Researcher: The target is a bacterial ArsR-family transcriptional regulator: MALAEPNRRRIIELIAANGKMASTDISSEFDISAPAVSQHLKVLRETGLVLVEKRAQQRIYSLDARGIEETWEWLNQMRAHWNARFDALDALLLKEHDKPKGRKR

The starting nanobody, numbered sequentially along its chain, is: EVQLQASGGGLVQAGGSLRLSCAASGSNFLVVAMAWYRQSPGKERELVAKSRYDEKTYADSVKGRFTISNDAAKNTVDLQMNSLKPEDTAVYYCNAQVLVFLPGPIEKADVWGQGTQVTVSS

Co-folded model of the target and the binder:
């Protein structure tokens, strides 16, 4: 998954805060090499999370709203499924203990 | 915080035209859809037109007369209303569905404008 890598998550957050960013401005925010940042941007573009346009010899990156929304929806479905499983387990554990004290939440 | 600013309403004679405009502003957000709704006295708010990415949806009562257009770079949506009828008289509301990136988890939210009166006289 493209967002398993911490630097790629940070790139998304930087672009969200700033709107659009030139690749050089993105690279300046990291201590990894510019080619490494460029490779992360390539992965983000290929997976549909960012858009790139060429402007005056610069590459300008922005978030791809469709790709970001689709990823967010998938993550929310996974979180909702896990929350439902944890709630069911909590209810079962409360029945087994038969005590209001010691309940975790 | 995301806010919507709408403009363009007013009074027009039947058969006339108006153009509504709406812009989303703020920081740390991403627009996923923008829409126009309207509400006539005594009725529920109804969808008029929606633009979601490249997909546009219209209420049957306005097809062929109204055109929604958007500029994703400016976070704006416009509604061109032609061949207006007295039954188009309503308060028109801009809506945006957004993702908000502020500190914490990304959240999806609906944001509404203050509404603008459109009155079509016969």
């Amino acid at each position: 998954m493209a967002l398993a890598e911490p630097n790629r998550r940070r790139i998304i957050e930087l672009i969200a805060a700033n709107g659009k960013m030139a690749s050089t401005d993105i690279s300046s925010e990291f201590d990894i090499s510019a080619p490494a940042v460029s490779q992360h941007l390539k992965v983000l573009r290929e997976t549909g999370l960012v858009l790139v346009e060429k402007r005056a010899q610069q590459r300008i990156y922005s978030l791809d709203a469709r790709g970001i929304e689709e990823t967010w929806e998938w993550l929310n479905q996974m979180r909702a499924h896990w929350n439902a499983r944890f709630d069911a387990l909590d209810a079962l554990l409360l029945k087994e203990h038969d005590k209001p004290k010691g309940r975790k939440r | 915080e995301v806010q919507l600013q709408a403009s363009g309403g007013g009074l027009v004679q039947a058969g006339g035209s108006l153009r509504l405009s709406c812009a989303a502003s703020g920081s740390n957000f991403l627009v996923v859809a923008m829409a126009w709704y309207r509400q006539s006295p005594g009725k529920e708010r109804e969808l008029v037109a929606k633009s979601r990415y490249d997909e546009k949806t219209y209420a049957d009562s306005v097809k062929g007369r109204f055109t929604i257009s958007n500029d994703a770079a400016k976070n704006t949506v416009d509604l061109q209303m032609n061949s207006l009828k007295p039954e188009d008289t309503a308060v028109y509301y801009c809506n945006a569905q957004v993702l908000v990136f502020l500190p914490g988890p990304i959240e999806k939210a609906d944001v509404w404008g203050q509404g603008t009166q459109v009155t079509v006289s016969s």

Modeller: All structures and outcomes here are computed predictions, not measurements, and real binding may differ.

Researcher: What does L30V/V32T/I106V do to the binder?

Modeller: In CDR1, L30 rests against target L63, A65 and I68, and V32 against target E69. In CDR3, I106 touches target W72 and hydrogen-bonds to it through the backbone. Predicted affinity rises, and this mutant becomes the template for further changes. V30 loses target I68, while T32 and V106 keep their partners. Binder N28 gains a backbone-to-backbone hydrogen bond with target A16, and binder D54 a salt bridge with target R66. The changes may together let the loops settle better.

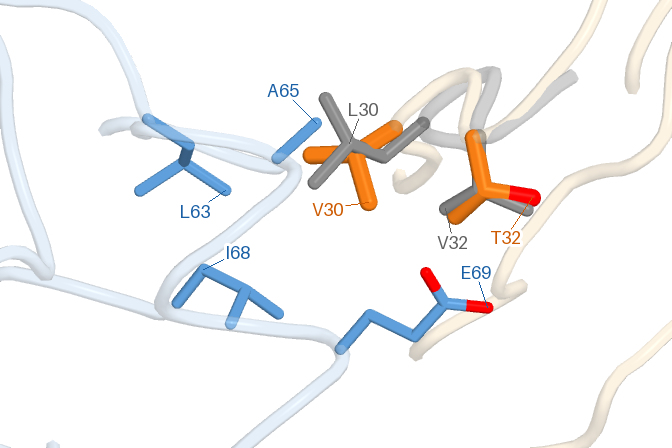
L30V/V32T, with old side chains gray, new ones orange, and target L63, A65, I68 and E69 blue. In every panel, a dashed line is a polar contact in that particular model; the discussion ignores those that don't recur across predictions.

Researcher: And T32V/Y53R/V106P?

Modeller: T32 touches target E69, and V106 target W72. Y53, in CDR2, lies against target A65, R66 and E69, hydrogen-bonding to E69 and the A65 backbone. Predicted affinity falls sharply. V32 and P106 preserve their contacts, and R53 forms a salt bridge with target E69, but it also sits beside positively charged target R66. Repulsion and the lost tyrosine contacts may contribute.

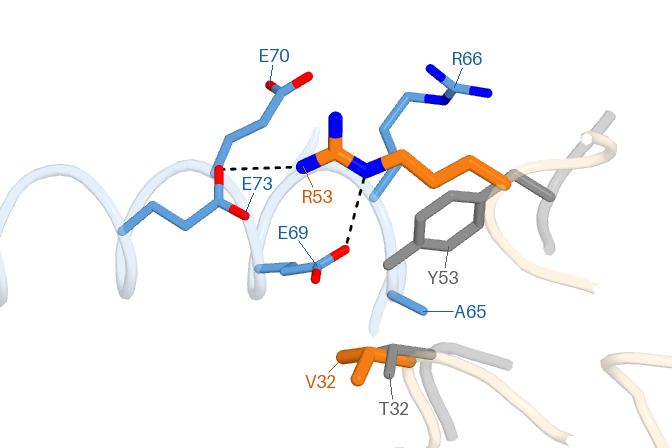
Y53R/T32V beside target A65, R66, E69, E70 and E73.

Researcher: What about Y53T alone?

Modeller: It replaces the tyrosine spanning target A65, R66 and E69, and is expected to hurt badly. T53 touches only target R66. Threonine has a hydroxyl too, but is probably too short to reproduce the ring's packing and hydrogen bonds.

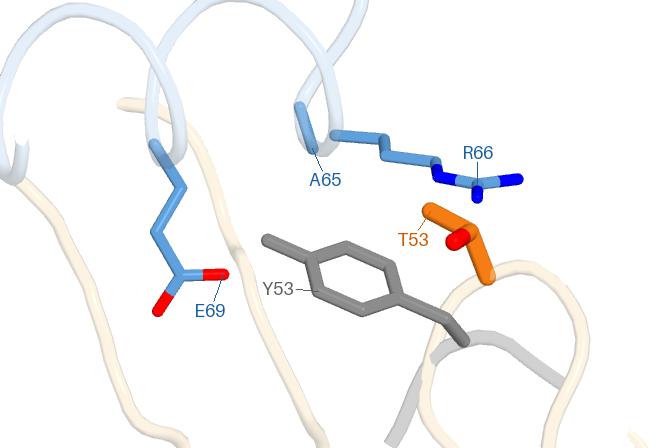
Y53T with target A65, R66 and E69.

Researcher: How does F29E fare?

Modeller: F29, in CDR1, only grazes target A16. By the model, the mutant is much less likely to bind. E29 has no lasting target contact, and binder F101 gains target I12. These contacts don't explain so large a loss.

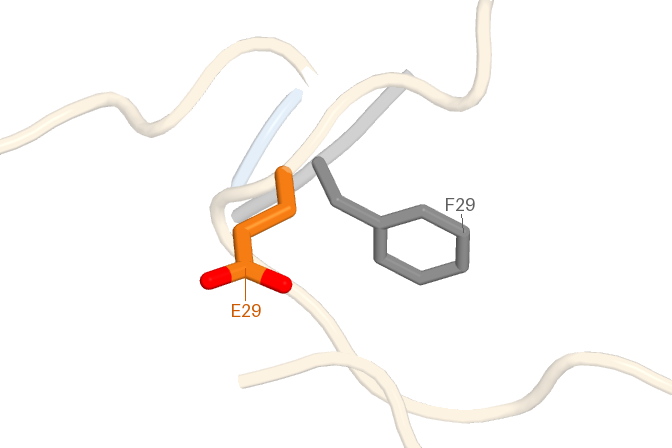
F29E, with no target residue near enough to draw.

Researcher: What happens with F29M/R52G/F101Y?

Modeller: F29 brushes target A16, R52 in CDR2 forms a salt bridge with target E69, and F101 in CDR3 sits against target A16, L63 and I68. The combination is predicted to be very damaging. The model cannot place the binder reliably, so new contacts are unknown. Losing the salt bridge is one possible cause.

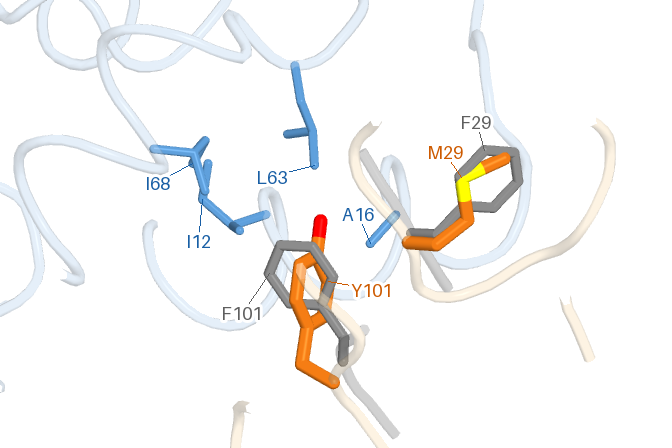
F101Y/F29M with target I12, A16, L63 and I68.

Researcher: And S27T/N28S/Y53G?

Modeller: S27 and N28, in CDR1, touch target A17, and N28 shares a backbone hydrogen bond with target A16. Y53 covers target A65, R66 and E69. This mutant is far inferior by the score. T27 and G53 make no consistent contact, S28 merely skims target A16 and A17, and binder D54 loses its bridge to target R66. Both loops seem to loosen their hold.

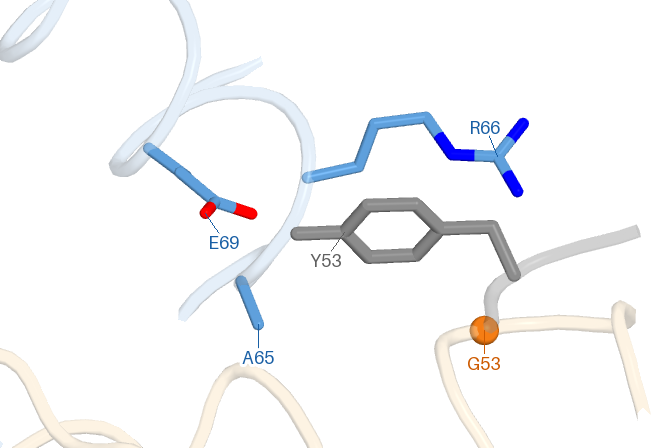
Y53G alongside target A65, R66 and E69.

Researcher: What does the model make of V30L/L99R/F101K?

Modeller: V30 touches target L63 and A65. In CDR3, L99 meets target I68, E69 and W72, and F101 meets target A16, L63 and I68. Predicted affinity falls steeply, and no dependable binding arrangement emerges. Two positive charges are probably hard to bury against this largely nonpolar patch.

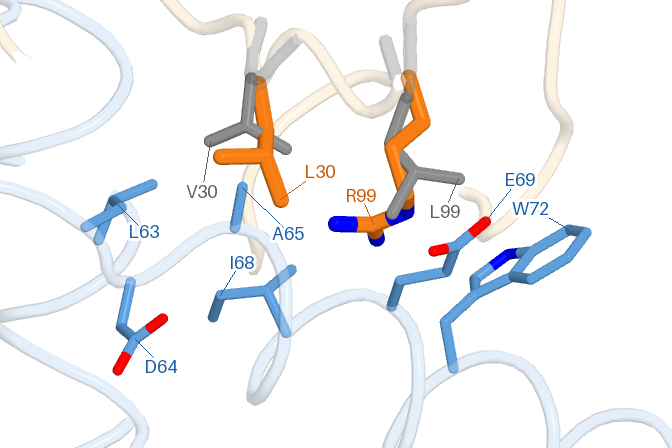
L99R/V30L laid onto the template's pose, near target L63, A65, I68, E69 and W72.

Researcher: And L99P by itself?

Modeller: That removes the leucine lying against target I68, E69 and W72. It is predicted to be severely damaging, leaving the binder's placement uncertain. Proline has less reach and restricts the backbone, so it may cost both packing and loop shape.

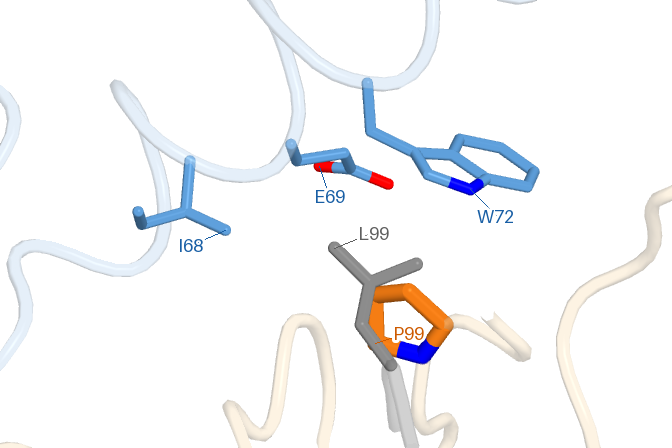
L99P superimposed on the template's pose, with target I68, E69 and W72.

Researcher: How about N28D/Y53V/D54R?

Modeller: N28 engages target A16 and A17, Y53 spans target A65, R66 and E69, and neighbouring D54 pairs with target R66. Binding becomes far less likely, by the model, with no trustworthy complex to inspect. Plausibly, R54 repels target R66 while valine cannot supply the tyrosine's contacts.

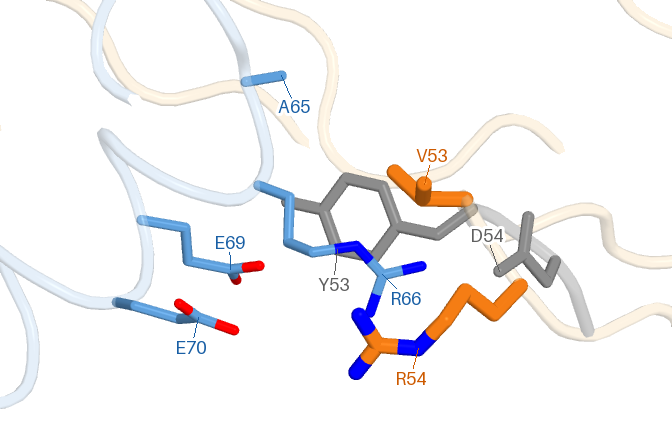
Y53V/D54R laid onto the template's pose, beside target A65, R66, E69 and E70.

Researcher: What follows from V30T/F101S/K108F?

Modeller: V30 sits on target L63 and A65, and F101 on target A16, L63 and I68. K108, in CDR3, touches target W72 and forms salt bridges with target E69 and E73. These changes are expected to hurt greatly, and the pose is unresolved. The likely trouble is that polar groups replace nonpolar packing while a complementary charge disappears.

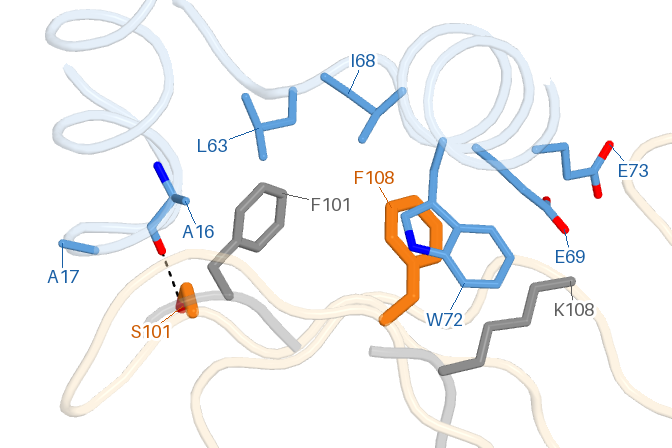
K108F/F101S with target A16, L63, I68, E69, W72 and E73.

Researcher: And V31L/Y53I/V106Y?

Modeller: V31, in CDR1, lightly touches target A65. Y53 hydrogen-bonds to target A65 and E69, and V106 lies on target W72. The mutant is markedly inferior by the score and has no reliable placement. Losing Y53 could be enough, judging from Y53T, though the other changes may contribute.

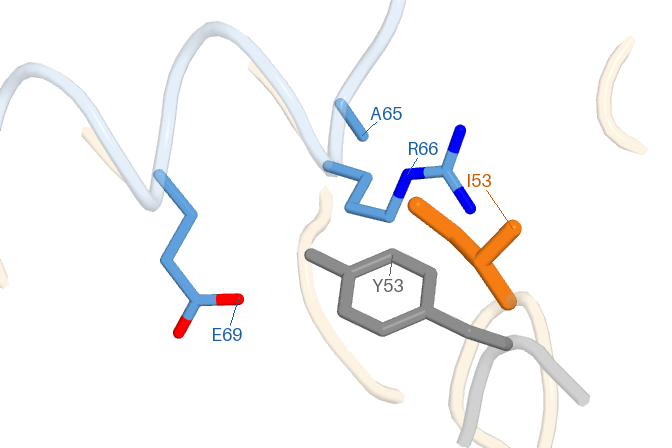
Y53I near target A65, R66 and E69.

Researcher: What of T32P/L99D/F101H?

Modeller: T32 contacts target E69, while L99 and F101 together cover target A16, L63, I68, E69 and W72. Predicted affinity falls a long way, and the model settles on no clear complex. Aspartate probably suits neither the nonpolar surface nor the charge of target E69, but its effect isn't isolated.

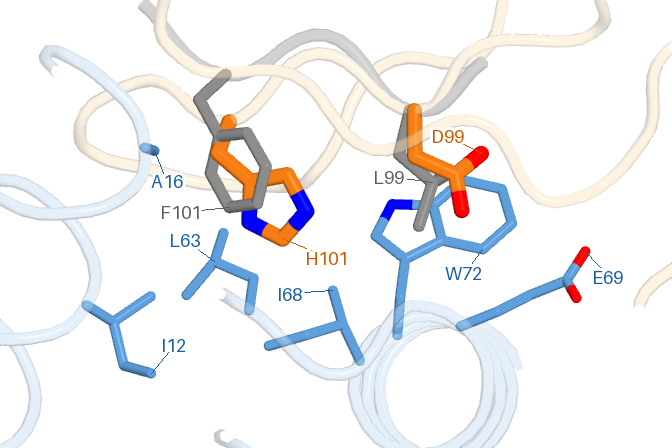
F101H/L99D overlaid on the template's pose, with target A16, L63, I68, E69 and W72.

Researcher: What does P105G do?

Modeller: P105, in CDR3, has no regular partner on the target. The change is expected to help, and it joins the template. G105 has no regular partner either, so contacts don't explain the gain. Glycine's freer backbone might let the loop sit more comfortably.

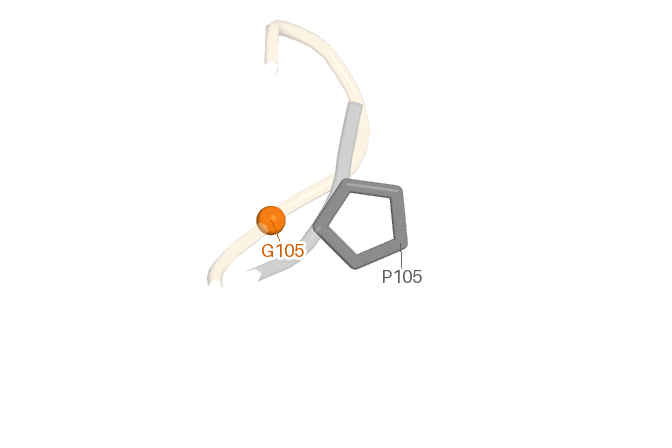
P105G, with no target residue close enough to show.

Researcher: And Y53F/F101Y/E107I?

Modeller: In this template, Y53 still hydrogen-bonds to target A65 and E69, F101 touches target A16 and L63, and E107 in CDR3 grazes target W72. The mutant is much less likely to bind, by the model, and its position is uncertain. Removing the hydroxyl at 53 may cost hydrogen bonds, and adding one at 101 may disturb nonpolar packing.

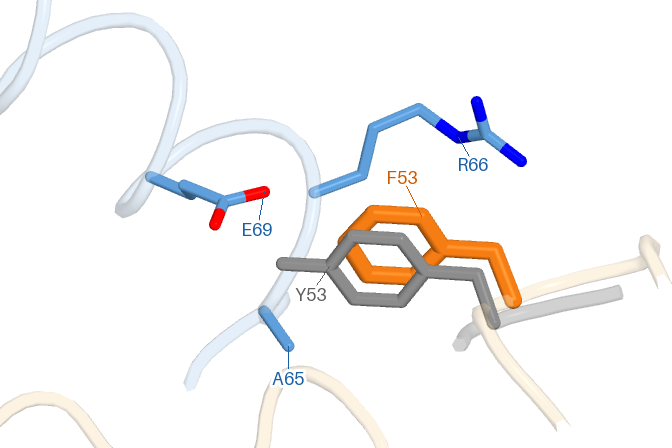
Y53F beside target A65, R66 and E69.

Researcher: How does N28V/Y53W/K108L compare?

Modeller: N28 meets target A16 and A17, and Y53 target A65, R66 and E69. K108 lies on target W72, now bridging only to target E69. The set is predicted to be highly damaging, with no convincing pose. Leucine cannot form the salt bridge, and tryptophan may not match tyrosine's hydrogen-bonding geometry.

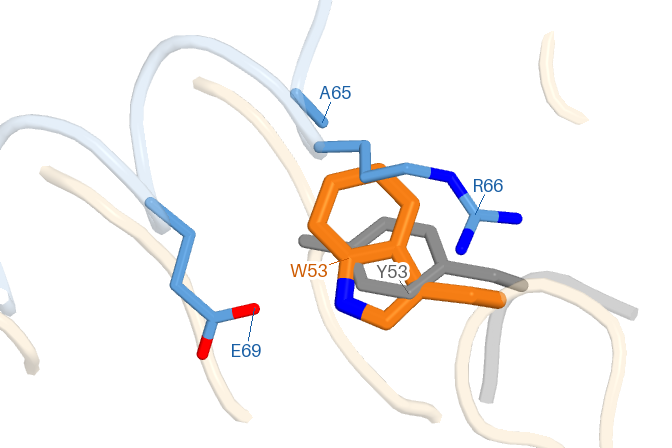
Y53W laid onto the template's pose, with target A65, R66 and E69.

Researcher: And N28F on its own?

Modeller: N28 rests on target A17 and bonds backbone to backbone with target A16. Predicted affinity falls. Yet F28 keeps that bond and packs against both alanines, binder S27 gains a hydrogen bond to the target A17 backbone, and binder F101 reaches target I68. The contacts don't account for the decline.

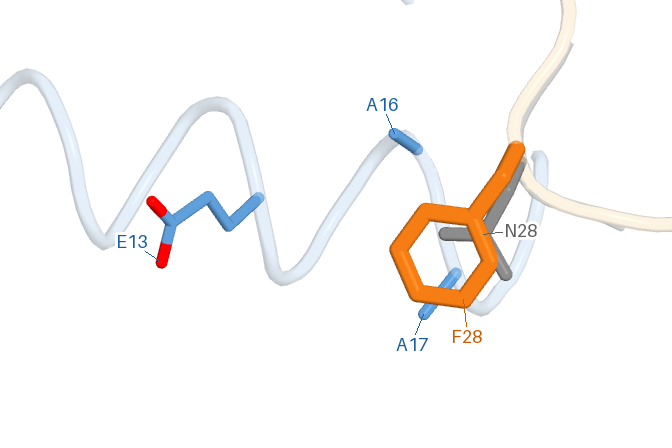
N28F near target E13, A16 and A17.

Researcher: What about F101I?

Modeller: F101 leans on target A16 and L63. The change is predicted to be tolerated, with about the same result, so the template keeps F101. I101 retains only target A16, while binder P103 picks up target E13. A sizeable nonpolar side chain seems sufficient here, even without a ring.

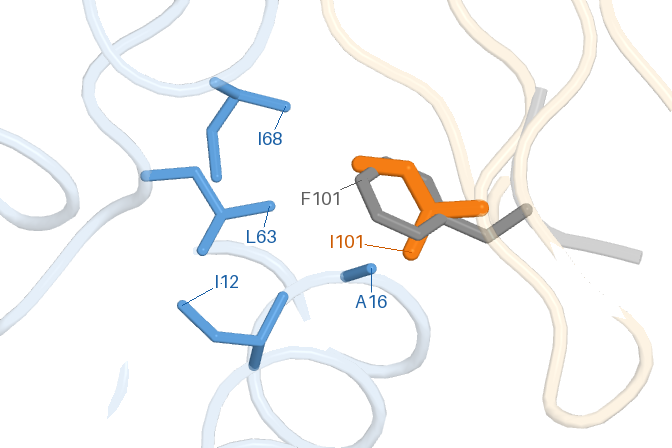
F101I with target I12, A16, L63 and I68.

Researcher: And V100L/V106W/K108R?

Modeller: All are in CDR3. V100 has no persistent target contact, V106 and K108 touch target W72, and K108 pairs with target E69. The mutant is superior by the score and becomes the template. W106 keeps the backbone hydrogen bond and spreads across target L3, I68, T71 and W72. R108 stays on target W72 and bridges to both E69 and E73. L100 still lacks a partner, and binder F101 regains target I68. Broader packing and fuller charge pairing probably help, though no single change can be credited.

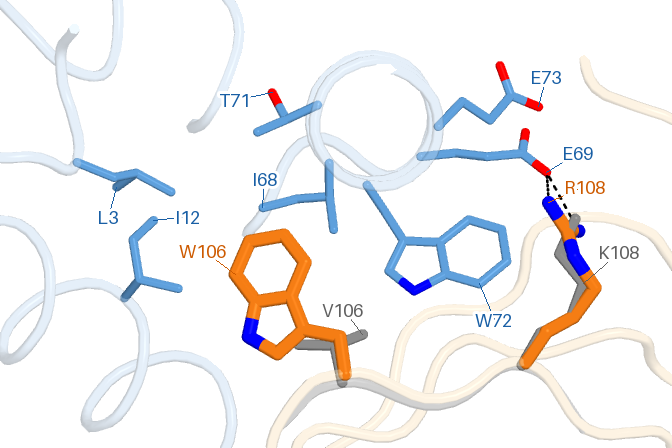
V106W/K108R beside target L3, I68, E69, T71, W72 and E73.

Researcher: What happens with V30Y/W106G/E107W?

Modeller: V30 touches target L63 and A65, W106 covers target L3, I68, T71 and W72, and E107 brushes target W72. Predicted affinity falls heavily, and the binder cannot be placed with confidence. Glycine gives up the tryptophan's packing surface, and tyrosine may crowd position 30.

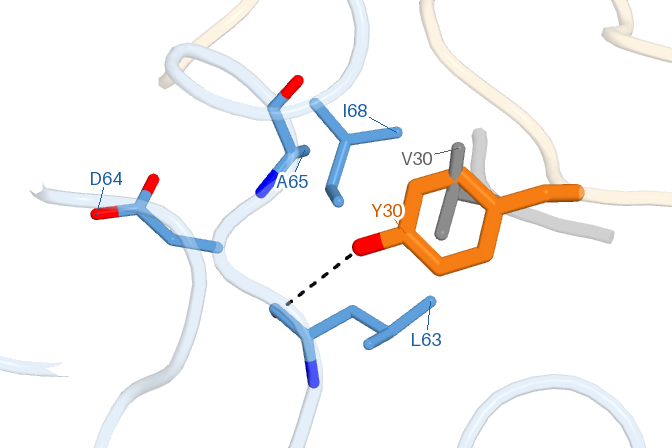
V30Y near target L63, D64, A65 and I68.

Researcher: Which design comes out best overall?

Modeller: The template carrying L30V/V32T/V100L/P105G/I106W/K108R relative to the start. Its predicted affinity is far above the starting design's, and its interface is modelled with confidence. Its sequence is: EVQLQASGGGLVQAGGSLRLSCAASGSNFVVTAMAWYRQSPGKERELVAKSRYDEKTYADSVKGRFTISNDAAKNTVDLQMNSLKPEDTAVYYCNAQVLLFLPGGWERADVWGQGTQVTVSS

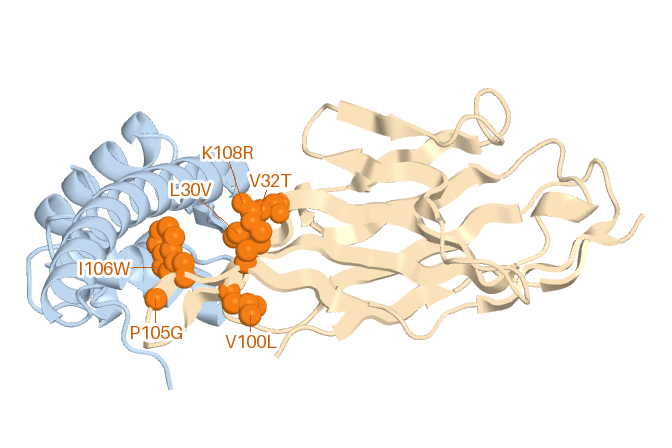
The whole final complex, with the target pale blue, the binder pale orange, and side chains that differ from the start as orange spheres.

Researcher: So what does this target want from a binder?

Modeller: The predictions favor nonpolar packing over target A16, L63, A65, I68 and W72, with complementary charges alongside. On the binder, that means leucine at 99 and a sizeable hydrophobe, phenylalanine or isoleucine, at 101. A compact valine at 30 and a broad tryptophan at 106 extend the packing, though each is favored only as part of a combination.

Binder Y53 appears central, combining ring packing with hydrogen bonds to target A65 and E69. Every mutant replacing it has much lower predicted affinity, although only Y53T isolates the position. For charge, the favored design sets binder R52 against target E69, binder R108 against target E69 and E73, and binder D54 against target R66. Binder S27 and N28 meet the target around A16 and A17, and binder T32 rests on target E69.

Positions with little contact matter too: the model prefers glycine to proline at binder 105, and phenylalanine to glutamate at 29. The predictions argue against proline at 99, phenylalanine at 28 and shortening Y53. Less directly, the combined mutants suggest avoiding charged or polar side chains at 99 and 101, positive charge beside target R66, and removal of the salt bridges to target E69.